# Substitutions in a nanobody against a head decoration protein

An aspartate on a helix, carrying a negative charge right beside a patch of nonpolar side chains, was the most distinctive residue of this site. The target was a head decoration protein from Alphaproteobacteria, and the binder was a nanobody. All structures and binding changes described here were computed predictions, not experimental observations.

Target sequence: MGIVFQEGRHAGEFLVSEGNGNIARETGTIKAGVGHLEAGAVLGQITADKTFVPVNPDATDGSQTAKAILFAGVNATTTAQRATLMVRLCEVNAEALVWPSGTTGAEIAAALAQLADHFIIAR

Starting nanobody: QVQLQESGGGLVQAGGSLRLSCAGSGRTLSDYYIAWFRQAPGKEREFVSSISEFDGTTVYRDSVKGRFTIARDNAANAVYLQMNSLKPEDTAVYYCAAVKSPRFMVYWGQGTQVTVSS

Backbone model:
């Protein structure tokens, strides 16, 4: 067996295409305490403070609804982090998206439908 | 290909209202995700509101929630942006955009000027 090199997730590797003119991305705040998040993480938004966290289908605080995809990895273990988010008008590779552990196929399908309302289309 | 024409812009006093129209030709707009963007001089184009072609879900920029309403009128092949409680910071050229899968092409209108005086 030869040597196998594994690289971490690269910024935007999940993107297939995006609308030109800086209309697909926005800067958002990743909530302090969520840990290290990878590029391609699917995010929901906490209604009360507008911060982004990994999508949590069991939540009732707004984060149960997928709204964005993290462009590049961030470490929000101790402090909140400003981050580039894909928020509309892009096509993404579904297999490159990152989901919280235990996310079911039905929950993934629902989240992808939620993202499609912003014209974020998984292929 | 779809062609888009914005209308309804103009000069209005702060607190006033305008209704923008995005009229489509060549294709039926109900098959498209429709969004309004705006751009003030020297600033980047920013998202204002959208309406999904899949289920009609509407999205609003936080600063316009409760003041602006996006709606389709399929009989007129148009999408409207009702803008109430206008503020000087709403002054911009407003553009509509139509987007459709699978080819992921964005079609833009020419824009309509909105000027809100204090």
């Amino acid at each position: 067996m030869g040597i196998v090199f594994q690289e971490g997730r690269h910024a935007g590797e999940f993107l297939v295409s995006e609308g030109n003119g800086n209309i697909a991305r926005e800067t958002g705040t990743i909530k302090a305490g969520v840990g290290h998040l990878e590029a391609g993480a699917v995010l929901g938004q906490i209604t009360a403070d507008k911060t982004f966290v990994p999508v949590n289908p069991d939540a009732t605080d707004g984060s149960q609804t997928a709204k964005a995809i993290l462009f590049a990895g961030v470490n929000a273990t101790t402090t909140a982090q400003r981050a580039t988010l894909m928020v509309r008008l892009c096509e993404v590779n579904a297999e490159a998206l990152v989901w919280p552990s235990g996310t079911t196929g039905a929950e993934i399908a629902a989240a992808l439908a939620q993202l499609a309302d912003h014209f974020i289309i998984a292929r | 290909q779809v062609q888009l024409q914005e209308s309804g812009g103009g000069l209005v006093q702060a607190g006033g209202s305008l209704r923008l129209s995005c009229a489509g030709s060549g294709r039926t707009l109900s098959d498209y995700y429709i969004a309004w963007f705006r751009q003030a001089p020297g600033k980047e184009r920013e998202f204002v509101s959208s309406i999904s072609e899949f289920d009609g879900t509407t999205v609003y920029r936080d600063s316009v929630k409760g003041r602006f309403t996006i709606a389709r009128d399929n009989a007129a092949n148009a999408v409207y942006l009702q803008m109430n409680s206008l503020k000087p910071e709403d002054t911009a050229v407003y553009y509509c955009a139509a987007v459709k899968s699978p080819r992921f092409m964005v079609y833009w209108g020419q824009g309509t000027q909105v000027t809100v005086s204090s």

Residues are numbered sequentially along each chain, not by an antibody scheme. In the starting model, the nanobody's CDR2 loop placed Ser52, Asp55 and Thr57 around that aspartate, target Asp117. Tyr33 in CDR1, with Val99 and Phe104 in CDR3, covered target Leu89 and Phe119. Each round modified the parent sequence, meaning the best design up to that point.

## Round 1: F54W

F54W, in CDR2, was predicted to weaken binding. Phe54 had rested against target Ala116 and Ile121, whereas tryptophan found no stable contact, and binder Ser52 lost its hold on target Asp117. The larger ring probably fitted this surface poorly.

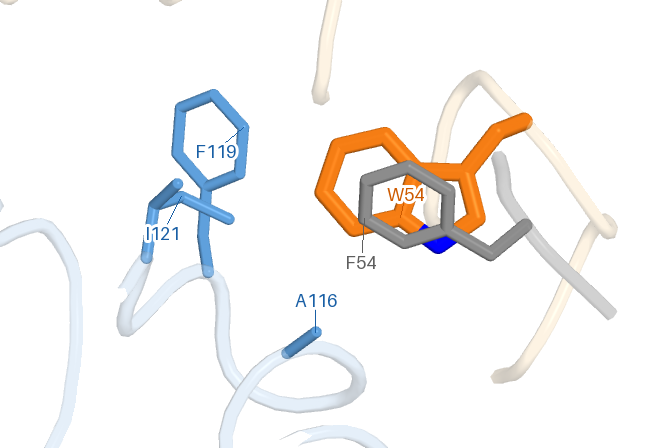
F54W is shown with the old side chain in gray, the new one in orange, and target Ala116, Phe119 and Ile121 in blue. Each close-up shows one of several predicted models, with close polar atoms joined by dashes; the discussion ignores those that don't recur across predictions.

## Round 2: S52D and T57R

Pairing S52D with T57R in CDR2 gave a large predicted loss. Both original hydroxyls had hydrogen-bonded to target Asp117. Arg57 formed a salt bridge with it instead, while Asp52 lay against target Phe119. Placing another carboxylate near the target's aspartate may have outweighed the new bridge, though the two effects were not separated.

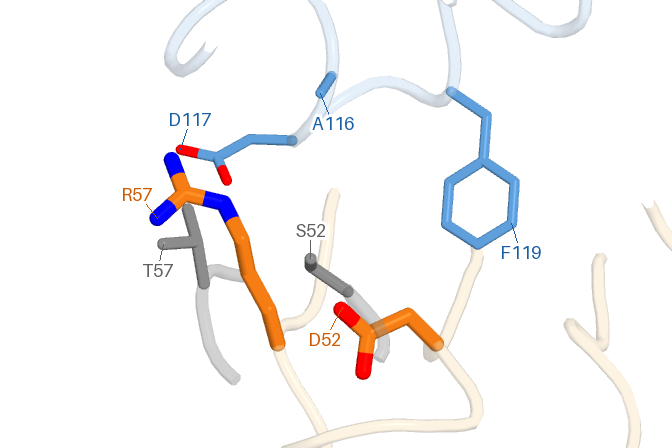
S52D and T57R are shown with target Ala116, Asp117 and Phe119.

## Round 3: P102Y and F104Y

With P102Y and F104Y in CDR3, the nanobody ranked far worse. Pro102 had only grazed the target, but Phe104 had nestled among target Glu18, Gly19, Leu89, Cys90, Glu91 and Phe119. The variant could not be placed reliably, so poor accommodation of the added hydroxyl at 104 remained only a possibility.

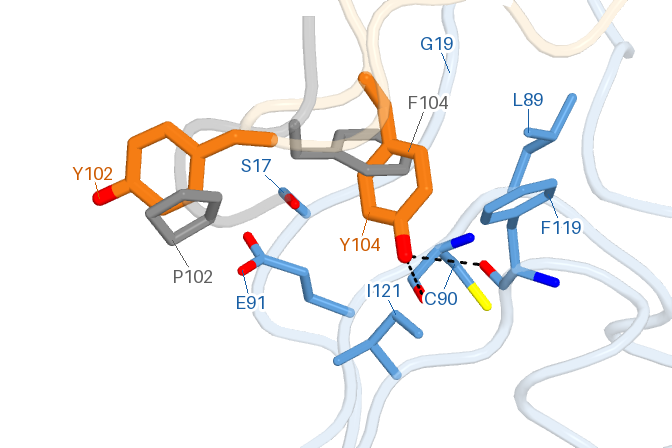
P102Y and F104Y appear near target residues including Leu89, Glu91 and Phe119.

## Round 4: S52Y and S101T

S52Y and S101T together were predicted to diminish binding sharply. Ser52 had bonded to target Asp117, while Ser101 in CDR3 had brushed target Phe119 and Ile121. No trustworthy binding geometry emerged. Crowding by the bulky tyrosine was plausible, but threonine could also have contributed.

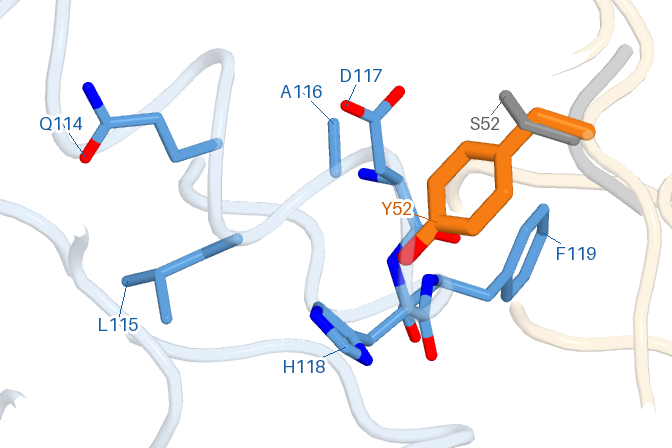
S52Y is overlaid on the earlier design's pose, beside target residues Gln114 through Phe119.

## Round 5: V59M

The CDR2 substitution V59M produced a large predicted loss. Valine had touched target His118, and methionine reached Asp117 as well. However, binder Ser52 lost its bond to that aspartate, and binder Tyr33 left target His118. The longer chain apparently made its extra contact at its neighbors' expense.

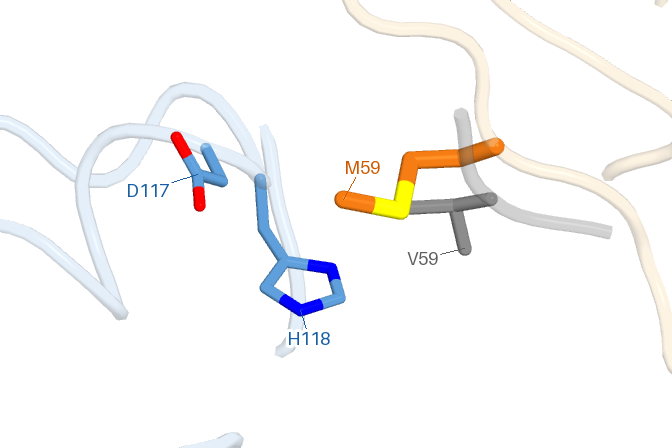
V59M is shown beside target Asp117 and His118.

## Round 6: T57G

T57G ranked worse than the parent sequence, which was still the starting nanobody. Glycine offered nothing to replace threonine's hydrogen bond and packing with target Asp117, and binder Ser52 disengaged too. Thr57 may therefore have steadied the loop as well as supplying a hydroxyl.

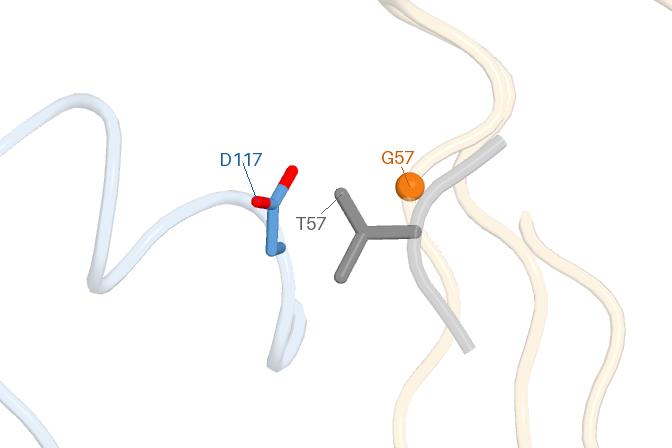
T57G appears with target Asp117.

## Round 7: D55S

D55S, in CDR2, was predicted to boost binding. Asp55 had held a negative charge close to target Asp117, and serine replaced that pairing with a hydrogen bond. Binder Ser52 lost its own bond to the aspartate, but trading a repelling group for a donor probably more than compensated. D55S entered the parent sequence.

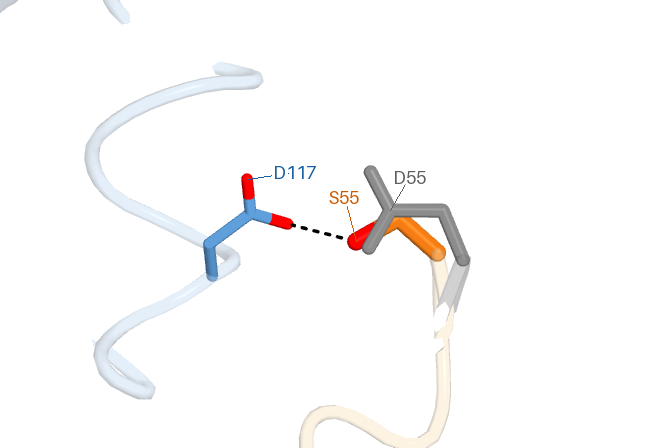
D55S is shown beside target Asp117.

## Round 8: S55D and V99N

Combining S55D with V99N was predicted to weaken binding greatly. The first put a carboxylate back where serine had bonded to target Asp117. The second put a polar amide where valine had met target Leu89 and Phe119. Both seemed chemically mismatched, although the modelled complex was too uncertain to show new contacts.

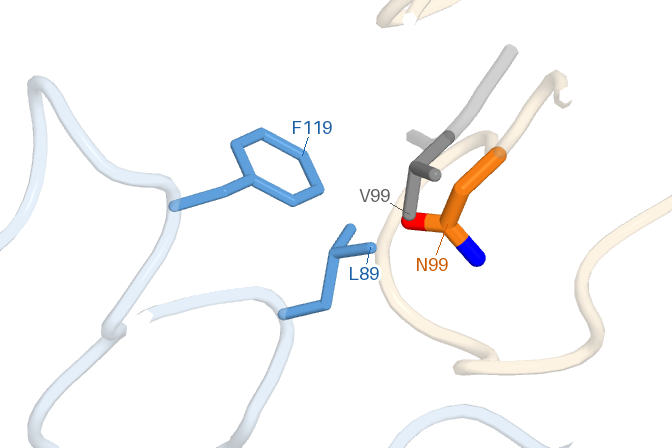
V99N is shown with target Leu89 and Phe119.

## Round 9: Y33H

Y33H, in CDR1, brought a predicted loss. Tyrosine had spanned target Leu89, His118 and Phe119, but histidine reached only Phe119. Binder Ser52 and Phe54 also lost packing against the target helix. The smaller, more polar ring likely covered too little of the patch.

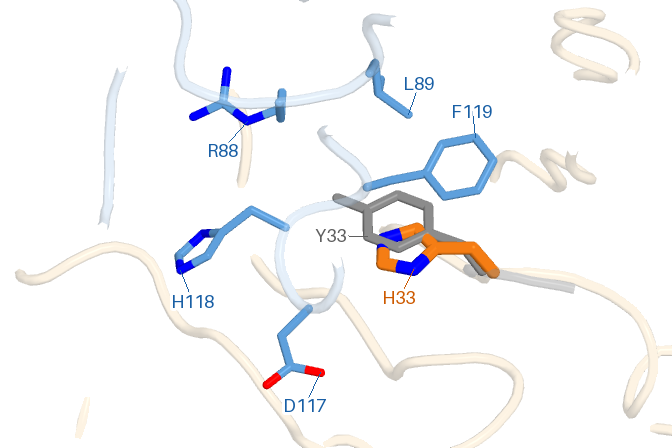
Y33H appears among target Arg88, Leu89, Asp117, His118 and Phe119.

## Round 10: E53I

The variant carrying E53I in CDR2 ranked worse. Isoleucine leaned on target Phe119 just as glutamate had, so the local contacts did not explain the result. Farther away, binder Ser101 gained contact with Phe119, while binder Phe37 parted from target Leu89 and binder Phe104 from target Glu18 and Gly19.

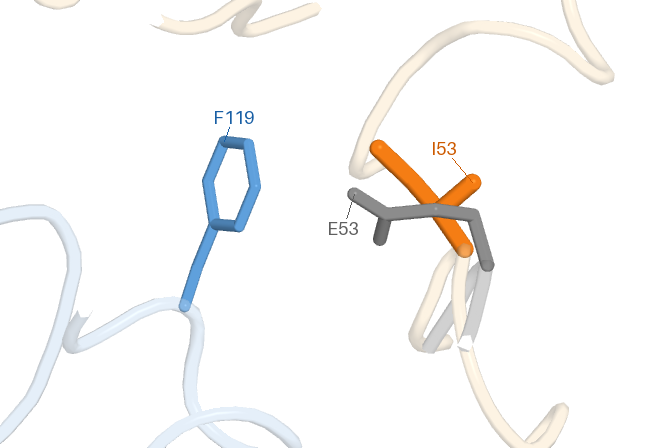
E53I is shown beside target Phe119.

## Round 11: Y33W and P102S

Y33W and P102S together were predicted to strengthen binding. Tryptophan kept tyrosine's contacts with target Leu89, His118 and Phe119 and added a hydrogen bond to the Asp117 backbone. An indole can do both jobs because its broad face carries an NH donor at the edge. Pro102 had skimmed target Glu91, and serine made no lasting contact.

Elsewhere, binder Ser52 regained its bond to target Asp117, and Ser101 and Phe104 picked up target Phe119 and Ser17, respectively. Binder Glu53, Val99 and Phe104 also shed some packing. Tryptophan looked the likelier source of the gain, but this round did not isolate it. Both substitutions joined D55S in the parent sequence.

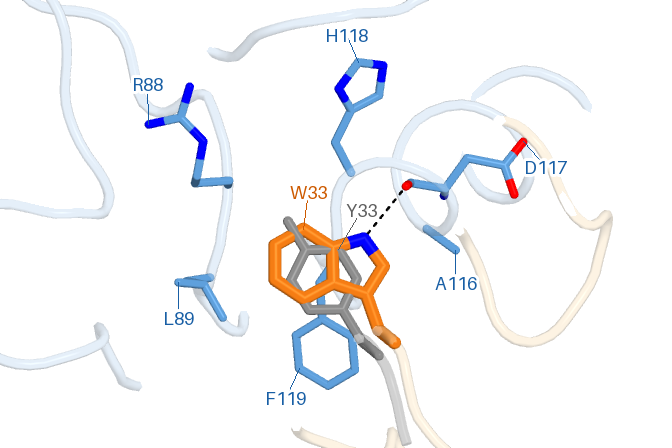
Y33W is shown with target Arg88, Leu89 and Ala116 through Phe119.

## Round 12: S55P and S101G

S55P with S101G ranked far worse. Proline, which has no donor, gave up the bond to target Asp117, and binder Ser52 let go of it too. Glycine kept only a glancing contact with target Phe119, where serine had sat closely. Either substitution might also have altered its loop's shape.

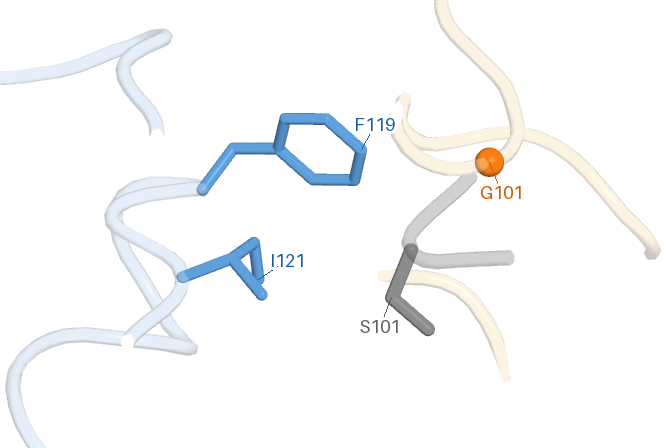
S101G appears near target Phe119 and Ile121.

## Round 13: W33M

For W33M, the predicted loss was large. Methionine still touched target His118 and Phe119 but lost Leu89 and the bond to the Asp117 backbone. This lone substitution supported tryptophan's importance, suggesting that a flexible nonpolar chain could not stand in for a wide ring with a donor.

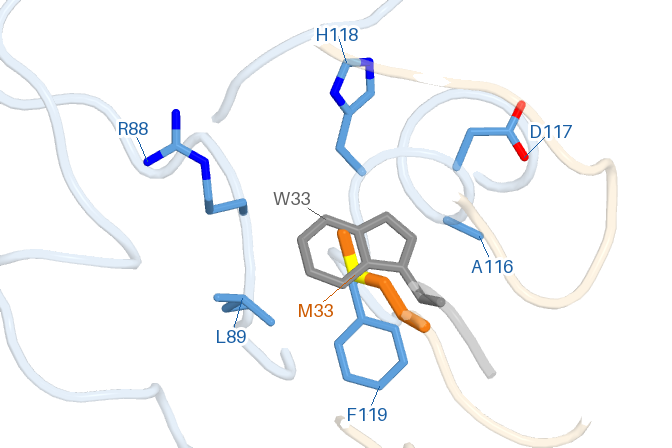
W33M is shown among target Arg88, Leu89 and Ala116 through Phe119.

## Round 14: S52K

S52K was predicted to diminish binding. Lysine lay along target Ala116 and Asp117 without forming a salt bridge or keeping serine's hydrogen bond. Binder Ser55 and Thr57 also lost their bonds to the aspartate. An opposite charge seemed of little use on a chain too long for the existing network.

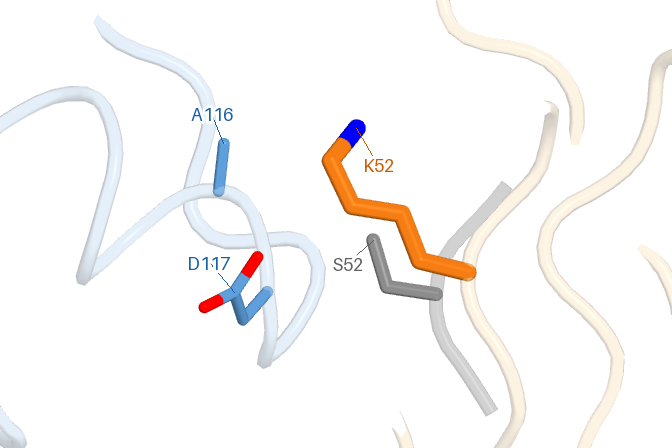
S52K appears beside target Ala116 and Asp117.

## Round 15: S52R and E53L

Introducing S52R and E53L led to a steep predicted loss. Arginine bonded to the backbone of target Ala116 and lay against Phe119, abandoning serine's partner, Asp117. Binder Trp33 and Ser55 lost their bonds to that residue too. Glu53 had only just reached target Phe119, and leucine had no consistent contact. As with lysine, a long side chain at 52 may have disturbed the nearby donors.

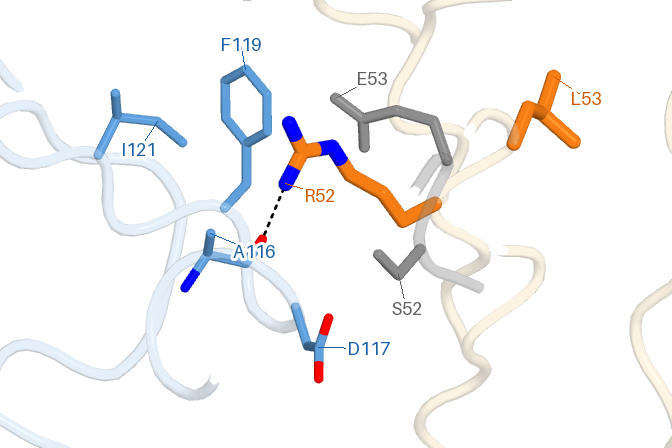
S52R and E53L are shown with target Ala116, Asp117, Phe119 and Ile121.

## Round 16: V99I and F104N

The CDR3 pair V99I and F104N was predicted to weaken binding severely. Val99 had touched target Phe119, and Phe104 had linked the Leu89 and Phe119 patch to target Ser17, Glu18, Gly19 and Glu91. The variant had no dependable placement. Losing the aromatic ring was a reasonable explanation, though isoleucine's added bulk could not be excluded.

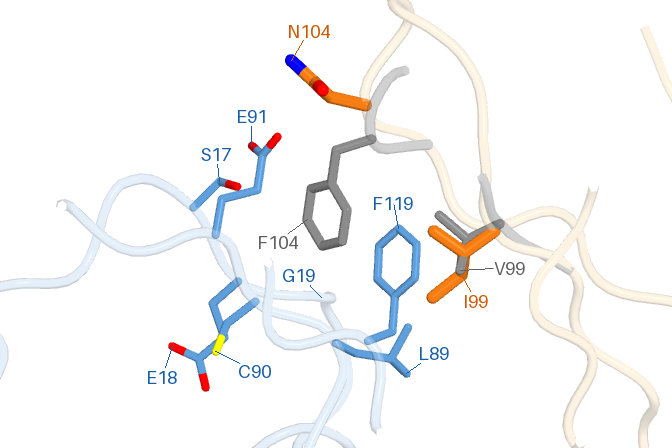
V99I and F104N are overlaid on the earlier design's pose, near target residues including Gly19, Leu89 and Phe119.

## Round 17: W33F and S52G

W33F combined with S52G ranked worse. Phenylalanine preserved the packing on target Leu89, His118 and Phe119 but could not bond to the Asp117 backbone, and glycine lost serine's contacts with that aspartate. A new bond from framework Glu44 to target Asn22 apparently did not make up for the missing donors.

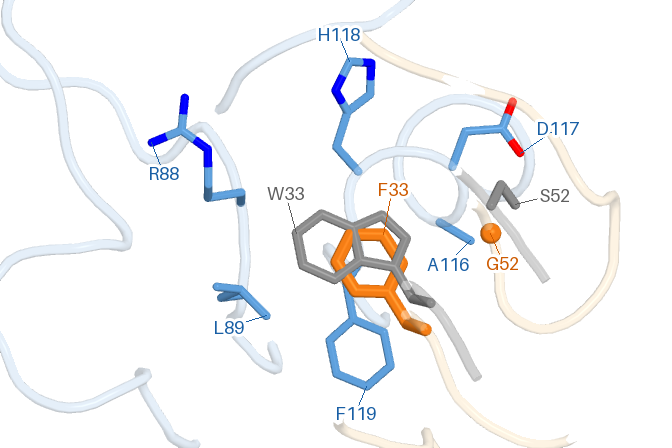
W33F and S52G appear with target Arg88, Leu89 and Ala116 through Phe119.

## Round 18: S52A and S55N

S52A and S55N gave a predicted loss. Both serines had bonded to target Asp117, and neither replacement stayed in contact with the target. Alanine lacks a hydroxyl, and asparagine's donor may have been poorly positioned. The parent sequence was retained.

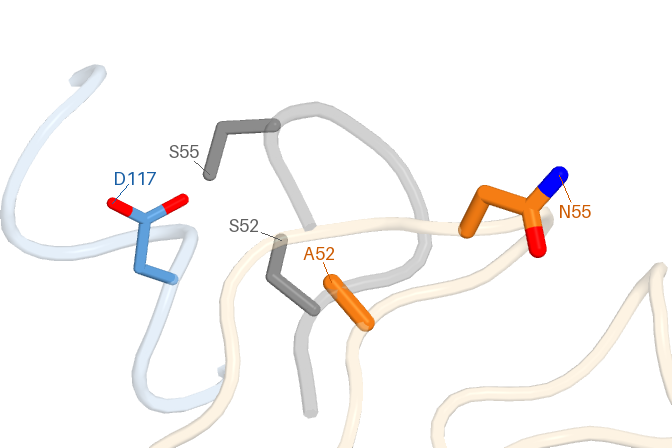
S52A and S55N are shown beside target Asp117.

## The design with Y33W, D55S and P102S

The best design overall came from round 11 and carried Y33W, D55S and P102S. It ranked far better than the starting nanobody, and its interface was predicted with confidence.

Final nanobody: QVQLQESGGGLVQAGGSLRLSCAGSGRTLSDYWIAWFRQAPGKEREFVSSISEFSGTTVYRDSVKGRFTIARDNAANAVYLQMNSLKPEDTAVYYCAAVKSSRFMVYWGQGTQVTVSS

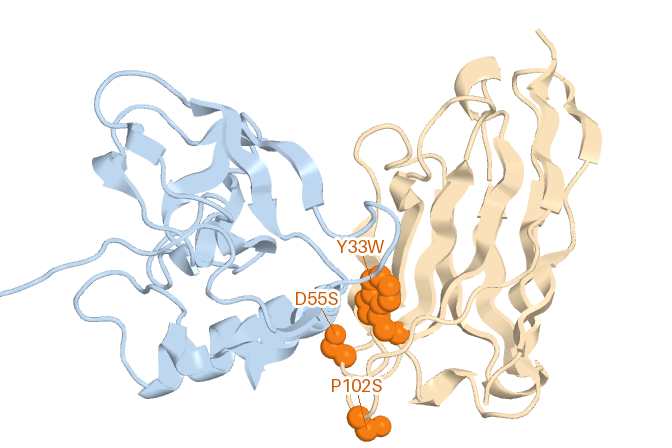
The whole final complex is shown with the target in pale blue, the binder in pale orange and the side chains that differ from the start as orange spheres.

## What the predictions favored for this target

Around target Asp117, the predictions favored small, neutral hydroxyl side chains: binder Ser52, Ser55 and Thr57. Over target Leu89 and Phe119, they favored aromatic cover from binder Trp33 and Phe104, with tryptophan also bonding to the target backbone. Compact valines at binder positions 59 and 99 met target His118 and Phe119, respectively, although positions 99 and 104 were tested only in paired substitutions.

The framework contributed untested support. Binder Phe37, Phe47 and Trp108 together covered target Ile23, Arg88 and Leu89, and binder Asp62 formed a salt bridge with target Lys50, despite the like charge of binder Lys65 nearby.

The predictions argued against negative charge beside the target's aspartate, against removing the hydroxyls around it, and against shrinking the side chain at binder position 33. They also disfavored extra bulk at binder positions 52, 54 and 59, even when it brought a new contact or a complementary charge.